# Fitting a minibinder to ribosomal protein mL53

The target was large ribosomal subunit protein mL53 from Smittium megazygosporum: MLDQVRKVTARFNSFSRTSISTRVLLNLLMTKTNLNSNPACVFDIKQYSELDQKPQLQITFKDNHVMSIKPEKYPPQDLYQSIFKYTKRLKHLEDIGR

The starting design was a minibinder of 84 residues: GEEEEEELAQIFPLLFPGSPNVKVNFDFHVNEKEFLKYLKLLIKNLEEEMKFYKKDDPDQREFYRNLKKAKKKAKKILKKREKQ

Co-folded model of the target and the binder:
């Protein structure tokens, strides 16, 4: 999955309930299988100071497209599927030599 | 304060798997008055987060175990501070 991802950028306050979807998503992306698929993928994670600051999530893909999401609005499984769907498209294009 | 920040430094690494390409900035300042509030919030959030992981997946089971350790550490700190 991460073989099509260049960078994951996340900002959140871990003490805020709004961070839960982002933190679950980050862990699902950092499985051994995913990390091994692209050891060069960068995870840039910063803790916000204020509890009421809304989280930010950005995925930079291999084609330099940036997916920006308001992660507090979605369950983590939906976030994962959205990223996975885009990576499948990129992988398909790569496999046919595009 | 510094003491509270050192106690959090024992917990935060458990929230994410260790990896050379993972950069986490926990430059976070907390005063003593709000520290117990933040610990209680963290414990509650960790309990909710743990429900998302599939325990039959080895990677997700490891995440679950690390969050359980983080929760246990946070509860011990909370109990210690409430006795004082």
């Amino acid at each position: 999955m991460l073989d099509q991802v260049r960078k994951v950028t996340a900002r959140f306050n871990s003490f805020s309930r709004t961070s839960i979807s982002t933190r679950v998503l980050l862990n699902l992306l950092m499985t051994k299988t995913n990390l091994n698929s692209n050891p060069a993928c960068v995870f840039d994670i910063k803790q916000y100071s204020e509890l009421d600051q809304k989280p930010q999530l950005q995925i930079t893909f291999k084609d330099n497209h940036v997916m920006s999401i308001k992660p507090e609005k979605y369950p983590p499984q939906d976030l994962y599927q959205s990223i996975f769907k885009y990576t499948k498209r990129l992988k398909h294009l790569e496999d046919i030599g595009r | 304060g510094e003491e509270e920040e050192e106690e959090l430094a024992q917990i935060f690494p458990l929230l994410f798997p260790g990896s050379p390409n993972v950069k986490v900035n926990f430059d976070f300042h907390v005063n003593e008055k709000e520290f117990l509030k933040y610990l209680k919030l963290l414990i509650k959030n960790l309990e909710e987060e743990m429900k998302f992981y599939k325990k039959d997946d080895p990677d997700q089971r490891e995440f679950y175990r690390n969050l359980k350790k983080a929760k246990k550490k946070a509860k011990k700190i909370l109990k210690k501070r409430e006795k004082q």

Let's begin with the site. The target offered a loop carrying Phe15, a helical face running from Arg17 through Arg23 to Met30, and a strand edge around Ile45 and Gln47. The binder met them with three helices, a long loop and a short strand. All the structures and binding effects here were computed, and only experiments could confirm them.

## The helical face and its flanking loops

Trial 1 was Y38L+L42F+E49D+D59M. In the binder, Tyr38 and Leu42 had touched target Phe15, Glu49 had reached Arg23, Val24 and Asn27, and Asp59 had met Thr31 and Lys32. The mutations greatly weakened predicted binding. Binder Asp49 kept only the salt bridge to Arg23, and Met59 lost Lys32. The shorter acid at 49 may have lacked reach, though it was not tested alone.

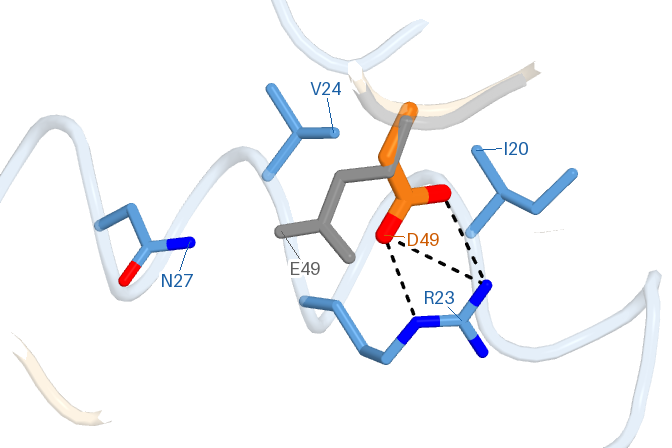
E49D beside target Ile20, Arg23, Val24 and Asn27, with the old side chain gray, the new one orange and target residues blue. Here and below, any dashes link polar atoms that lie close in one sampled model; only those that persist from model to model count as bonds in the text.

Trial 2 was L15I+N21D+Y53R+E62T. Binder Asn21 had hydrogen-bonded to the target backbone, and Tyr53 had covered target Val24, Asn27 and Leu28. For modelled binding, the set was strongly detrimental. Asp21 made no lasting contact, while Arg53 came close to target Arg23. Lost hydrogen bonds and repulsion between positive charges could both have contributed.

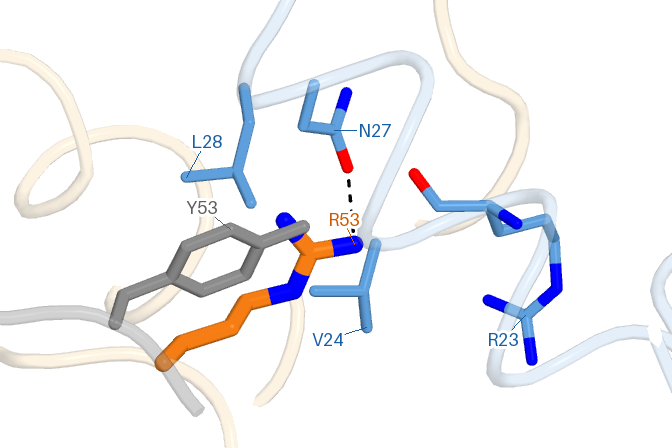
Y53R with target Arg23, Val24, Asn27 and Leu28.

Trial 3 was F12W+F26S+L42V+F52L. Binder Phe12 and Leu42 had rested on target Phe15, and Phe52 on Ile20, Val24, Pro76 and Gln77. The variant was predicted to bind far less tightly than the running best. Ser26 gained a hydrogen bond to target Gln47, but Leu52 only grazed its patch, perhaps too small to replace the ring.

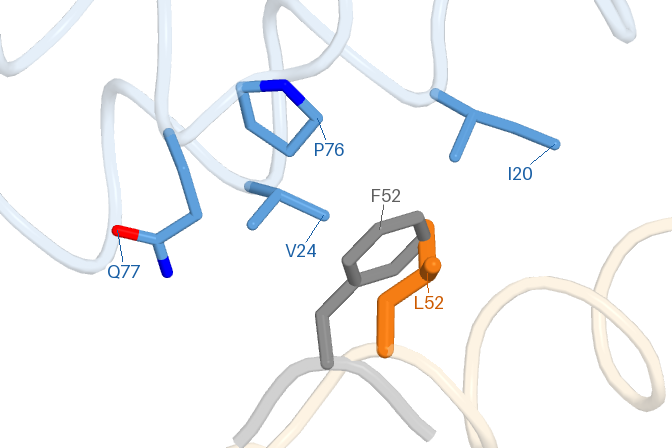
F52L with target Ile20, Val24, Pro76 and Gln77.

Trial 4, L42T+F63I, changed binder Leu42, which lay against target Phe15, and Phe63, against Asn27 and Thr31. Computed binding was essentially unaltered, and the starting design stayed. Thr42 scarcely reached Phe15 and Ile63 kept only Asn27, suggesting that neither original side chain was indispensable.

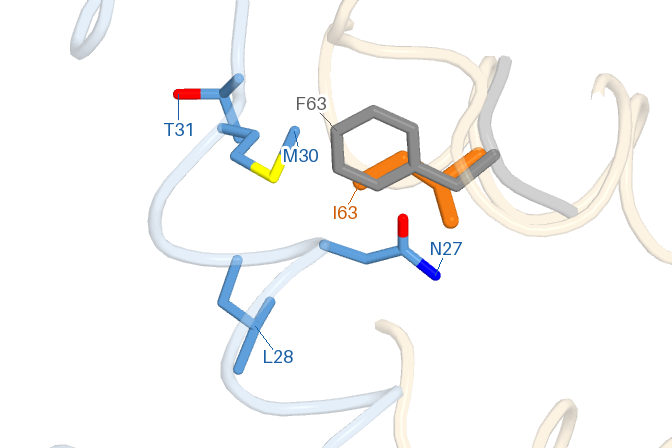
F63I with target Asn27, Leu28, Met30 and Thr31.

Trial 5 was P17G+E48L. Binder Pro17 had touched target Met30, and Glu48 had formed a salt bridge with target Arg17. The pair had no appreciable effect on predicted binding and was not kept. Leu48 lay against Arg17 and Ile20, and the Gly17 backbone bonded to target Asn27, possibly offsetting what was lost.

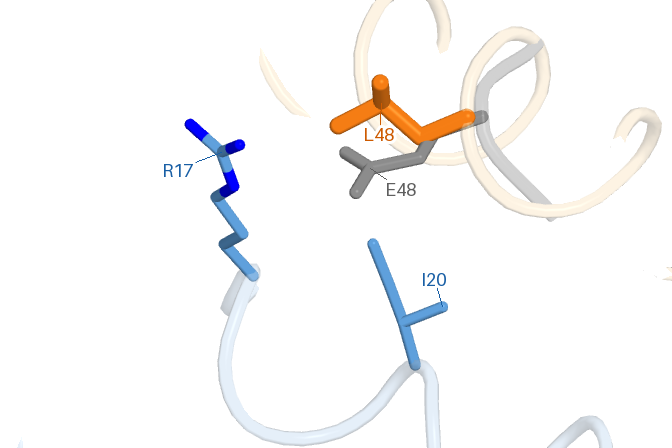
E48L with target Arg17 and Ile20.

## The two ends of the strand edge

Trial 6 was N21R+N25D+F28Y+L67V. Binder Asn21 had bonded to the target backbone at Pro39, Cys41 and Phe43, and Asn25 had paired with the target strand. Phe28 had touched target Phe15, Gln47 and Ser49, while Leu67 had no regular partner.

For predicted binding, the combination was beneficial, and it became the running best. Arg21 now lay along target Leu35 and Pro39 and bonded to the backbone of Leu35 and Asn38. Asp25 preserved the pairing, and neither Tyr28 nor Val67 held a contact. Arginine's length and hydrogen-bond donors may have suited the exposed carbonyls, but no single mutation could be credited.

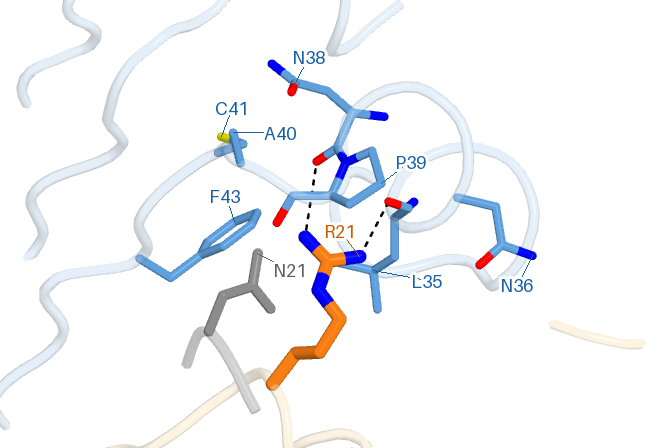
N21R with target Leu35, Asn36, Asn38, Pro39, Cys41 and Phe43.

Trial 7 was S19D+Y38K. Binder Ser19 had only brushed target Leu35, and Tyr38 had leaned on Phe15 and Leu51. The variant was modelled to bind more tightly than the running best, so both mutations were carried forward with the previous four. Asp19 settled against Leu35, while Lys38 kept both contacts and added a hydrogen bond to the backbone of target Ser49. Lysine offers a greasy stem and a polar tip, which may have helped, although either mutation could have supplied the gain.

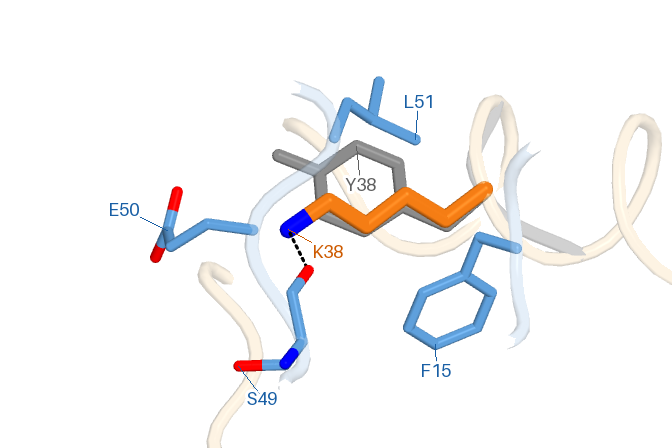
Y38K with target Phe15, Ser49, Glu50 and Leu51.

Trial 8 was Y28F+L46F. Binder Tyr28 had no persistent contact, and Leu46 had just reached target Arg23. The computation gave weaker binding. Phe28 spread over target Ser14, Phe15 and Gln47 through Ser49, and Phe46 found no partner. Elsewhere, binder Phe16 lost target Phe12, so the new packing may have come at a price.

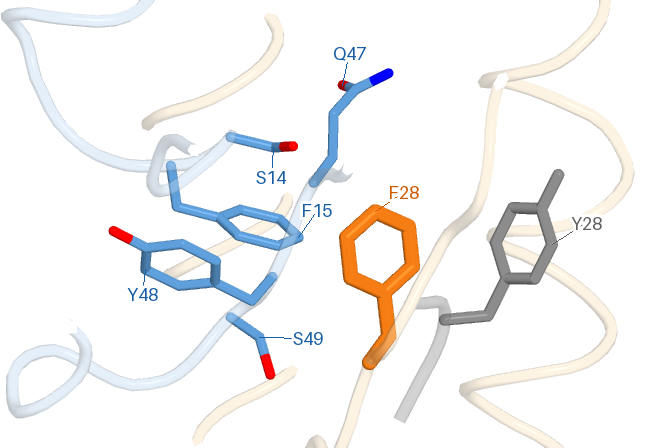
Y28F with target Ser14, Phe15, Gln47, Tyr48 and Ser49.

## Across the helix and strand

Trial 9 was L41I+E49W. Binder Leu41 had touched target Leu51, and Glu49 had paired with Arg23. These mutations sharply weakened predicted binding. Trp49 lay on target Ile20 and Arg23 without a salt bridge, and Ile41 lost Leu51. Bulk was probably a poor substitute for a complementary charge.

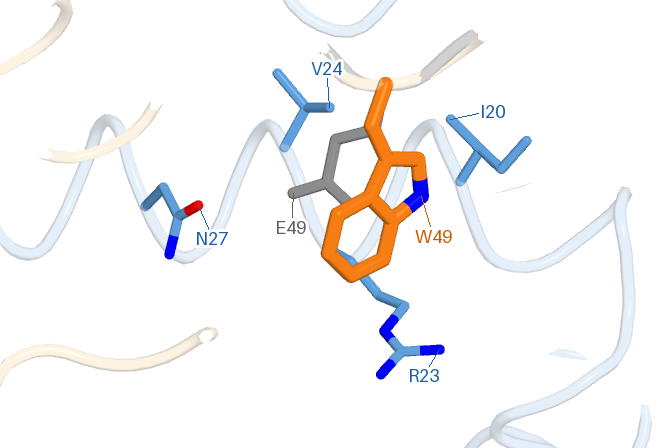
E49W with target Ile20, Arg23, Val24 and Asn27.

Trial 10 was D27E+F63I. Binder Asp27 had hydrogen-bonded to target Ser49, and Phe63 had covered Asn27 and Thr31. For computed binding, the pair was detrimental. Glu27 kept its backbone pairing but lost the Ser49 bond, and Ile63 lost Thr31. Since F63I had been tolerated in trial 4, the longer acid was the likelier cause, though the background differed.

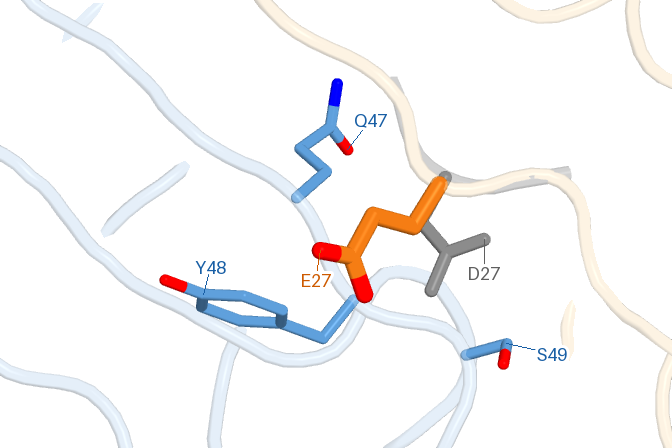
D27E with target Gln47, Tyr48 and Ser49.

Trial 11 was L8I+L41Q+L46M+F63M. Binder Leu8 had met target Phe15, Leu41 had met Leu51, and Phe63 had spanned Asn27 and Thr31. The variant was expected to bind much less tightly than the running best. Ile8 and Met46 changed little, but Gln41 lost Leu51 and Met63 lost Thr31. Thinner hydrophobic packing was a plausible reason.

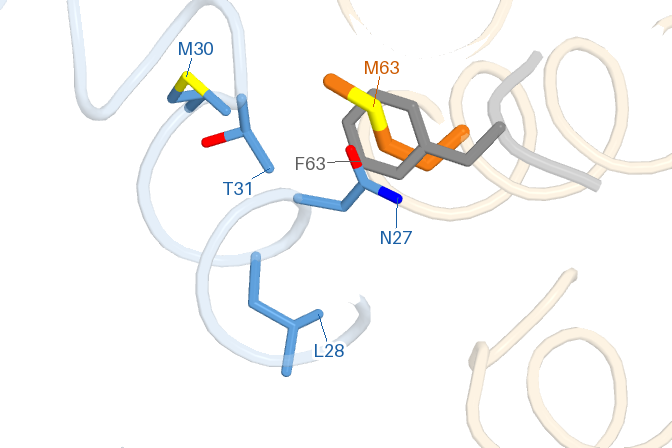
F63M with target Asn27, Leu28, Met30 and Thr31.

Trial 12 was V24L+Y28F. Binder Val24 had sat on target Ile45, while Tyr28 lacked a steady partner. Computed binding came out weaker. Leu24 kept Ile45 and Phe28 gained contacts, but binder Asp19 left target Leu35 and Arg21 lost a bond to Asn36. A shift in the loop may have outweighed the added packing.

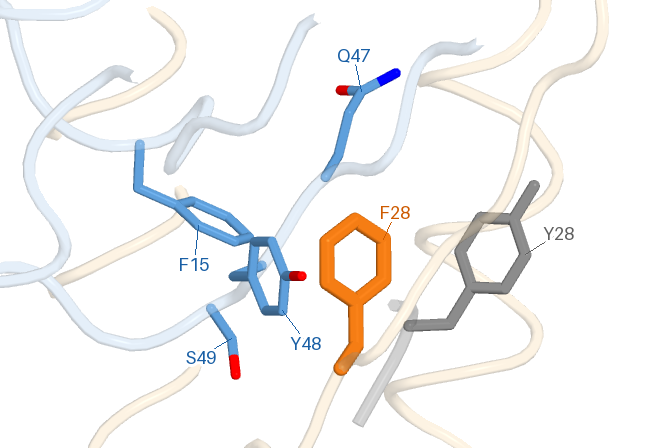
Y28F with target Phe15, Gln47, Tyr48 and Ser49, the old binder overlaid on the new pose.

Trial 13 was F16Q+V24I+K37H+F63M. Binder Phe16 had nestled among target Phe12, Arg23, Leu26 and Met30, with Phe63 on Asn27 and Thr31. The set greatly weakened modelled binding. Gln16 held none of those contacts and Met63 kept only Asn27, while Ile24 and His37 behaved like their predecessors. Taking a ring out of a largely hydrophobic pocket was probably the main cost.

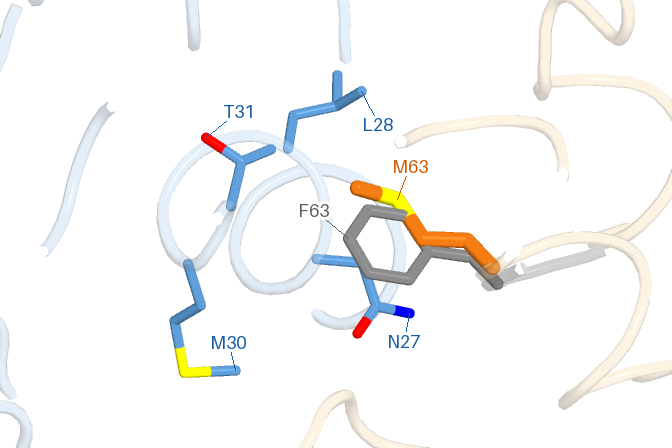
F63M beside target Asn27, Leu28, Met30 and Thr31.

## Around target Arg23

Trial 14 was D27Q+N45Q+E49Q+Q60F. Binder Asp27 had bonded to target Ser49, Asn45 to Ser14, Phe15 and Arg23, and Glu49 to Arg23, while Gln60 had touched Leu28. For predicted binding, this was highly detrimental. Gln45 and Phe60 added packing, but the bonds to Ser14 and Ser49 disappeared, and Gln49 offered a hydrogen bond in place of the salt bridge. Exact length and charge seemed to matter more than extra surface.

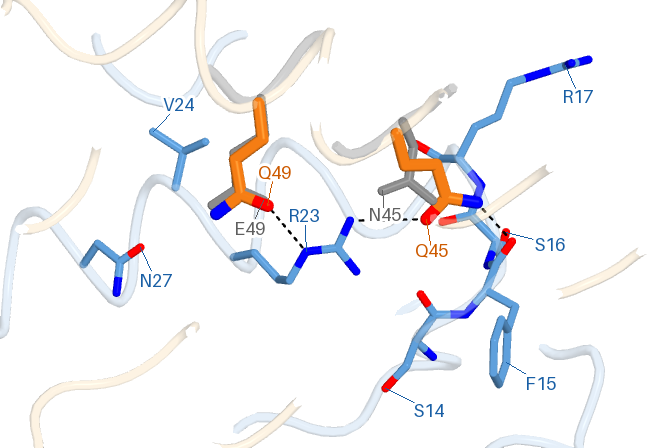
N45Q+E49Q with target Ser14, Phe15, Ser16, Arg17, Arg23, Val24 and Asn27.

Trial 15 was E49K+Y53R+D59P+Q60K. Binder Glu49 had paired with target Arg23, Tyr53 had touched Val24 and Asn27, and Asp59 and Gln60 had met Thr31 and Leu28. The variant was predicted to bind far less tightly than the running best. Lys49 kept only Val24, and the other three largely disengaged. Added positive charge was presumably unwelcome on a face bearing Arg23 and Lys32.

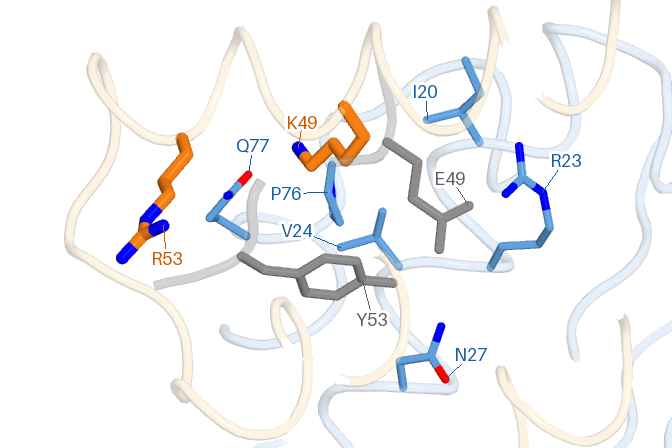
E49K+Y53R with target Ile20, Arg23, Val24, Asn27, Pro76 and Gln77.

Trial 16 was D25G+H29Y+E49F+F63S. Binder Asp25 and His29 had made backbone bonds, Glu49 had engaged target Arg23, and Phe63 had rested on Asn27 and Thr31. The calculation gave much weaker binding. The backbone bonds survived and Ser63 bonded to Asn27, but Gly25 lost target Lys46 and Phe49 merely lay against Arg23 and Val24. The missing salt bridge was again a suspect.

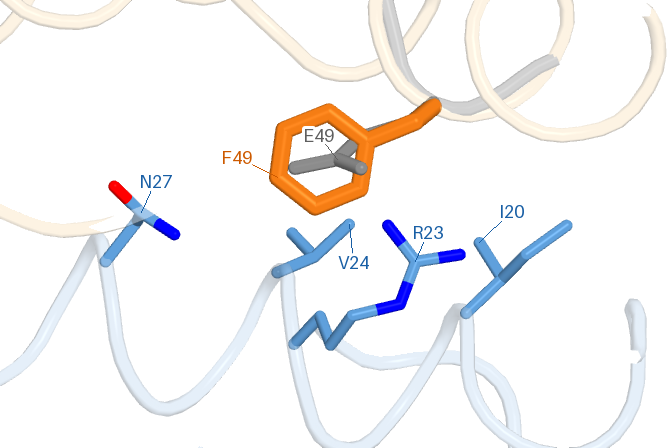
E49F with target Ile20, Arg23, Val24 and Asn27.

## Along the paired strands

Trial 17 was Y28F+L41I. Binder Tyr28 had no stable contact, and Leu41 had leaned on target Leu51. The pair weakened predicted binding. Phe28 again reached target Phe15 and the strand, while Ile41 lost Leu51, which may have contributed. The milder loss than in trial 9, which shared L41I, hinted that E49W had done much of the damage there.

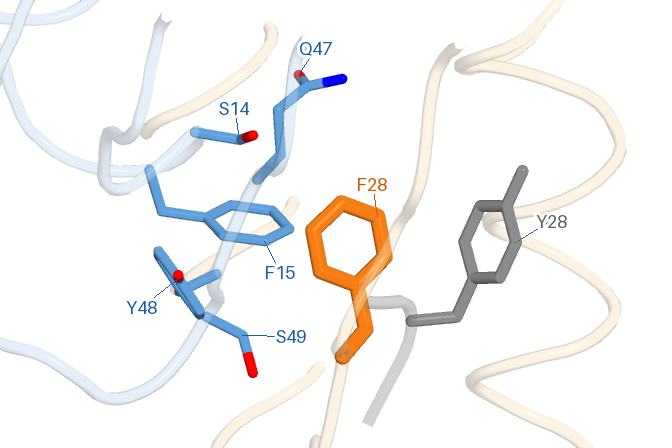
Y28F beside target Ser14, Phe15, Gln47, Tyr48 and Ser49.

Trial 18 was R21H+V24M+D25T+L42W. Binder Arg21 had held target Leu35 and Asn36, Val24 and Asp25 had touched Ile45 and Lys46, and Leu42 had met Phe15. For modelled binding, the set was severely detrimental. His21 touched only target Pro39, Met24 kept Ile45, and Thr25 lost Lys46. Trp42 bonded to the backbone of target Ser14, but binder Phe12 lost target Phe15. A loosened loop and crowding by tryptophan were both possible causes.

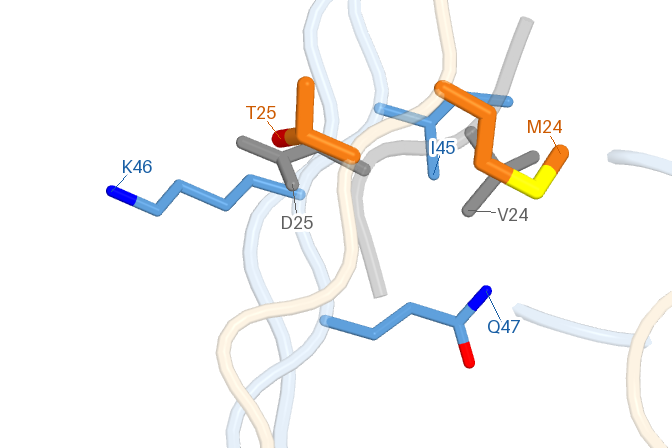
D25T+V24M with target Ile45, Lys46 and Gln47.

## What this surface asked of a binder

The overall best came from trial 7. It carried S19D+N21R+N25D+F28Y+Y38K+L67V and was predicted to bind far better than the start.

Its sequence was: GEEEEEELAQIFPLLFPGDPRVKVDFDYHVNEKEFLKKLKLLIKNLEEEMKFYKKDDPDQREFYRNVKKAKKKAKKILKKREKQ

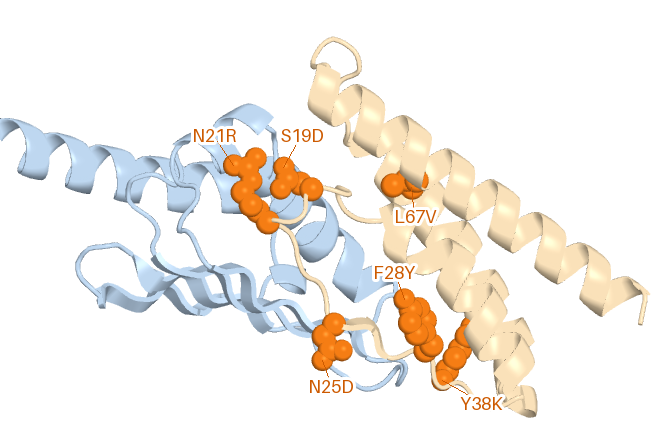
The whole final complex, with the target pale blue, the binder pale orange and side chains that differ from the start as orange spheres.

So what did the predictions favor? They favored aromatic rings at binder positions 16 and 52, one by target Leu26 and Met30, the other by Ile20 and Val24. Hydrophobic residues at binder positions 8, 12 and 42 surrounded target Phe15, and Leu41 covered target Leu51. Between these patches, the preferred design kept binder Glu49 opposite target Arg23, with Asn45 bonding nearby.

At the edges, they favored backbone pairing through binder positions 25 and 27, with a short acid at 27. The gains came with long hydrogen-bond donors, binder Arg21 and Lys38, reaching the target backbone, alongside Asp19 and Tyr28. Thr42, Leu48 and Ile63 were tolerated in the starting binder.

They disfavored every set that replaced binder Glu49 or Leu41, removed the ring at 16 or 52, or put arginine at 53. They also disfavored every return to Phe28, despite its extra contacts. Because the mutations always came in groups, these preferences for individual positions remained inferences.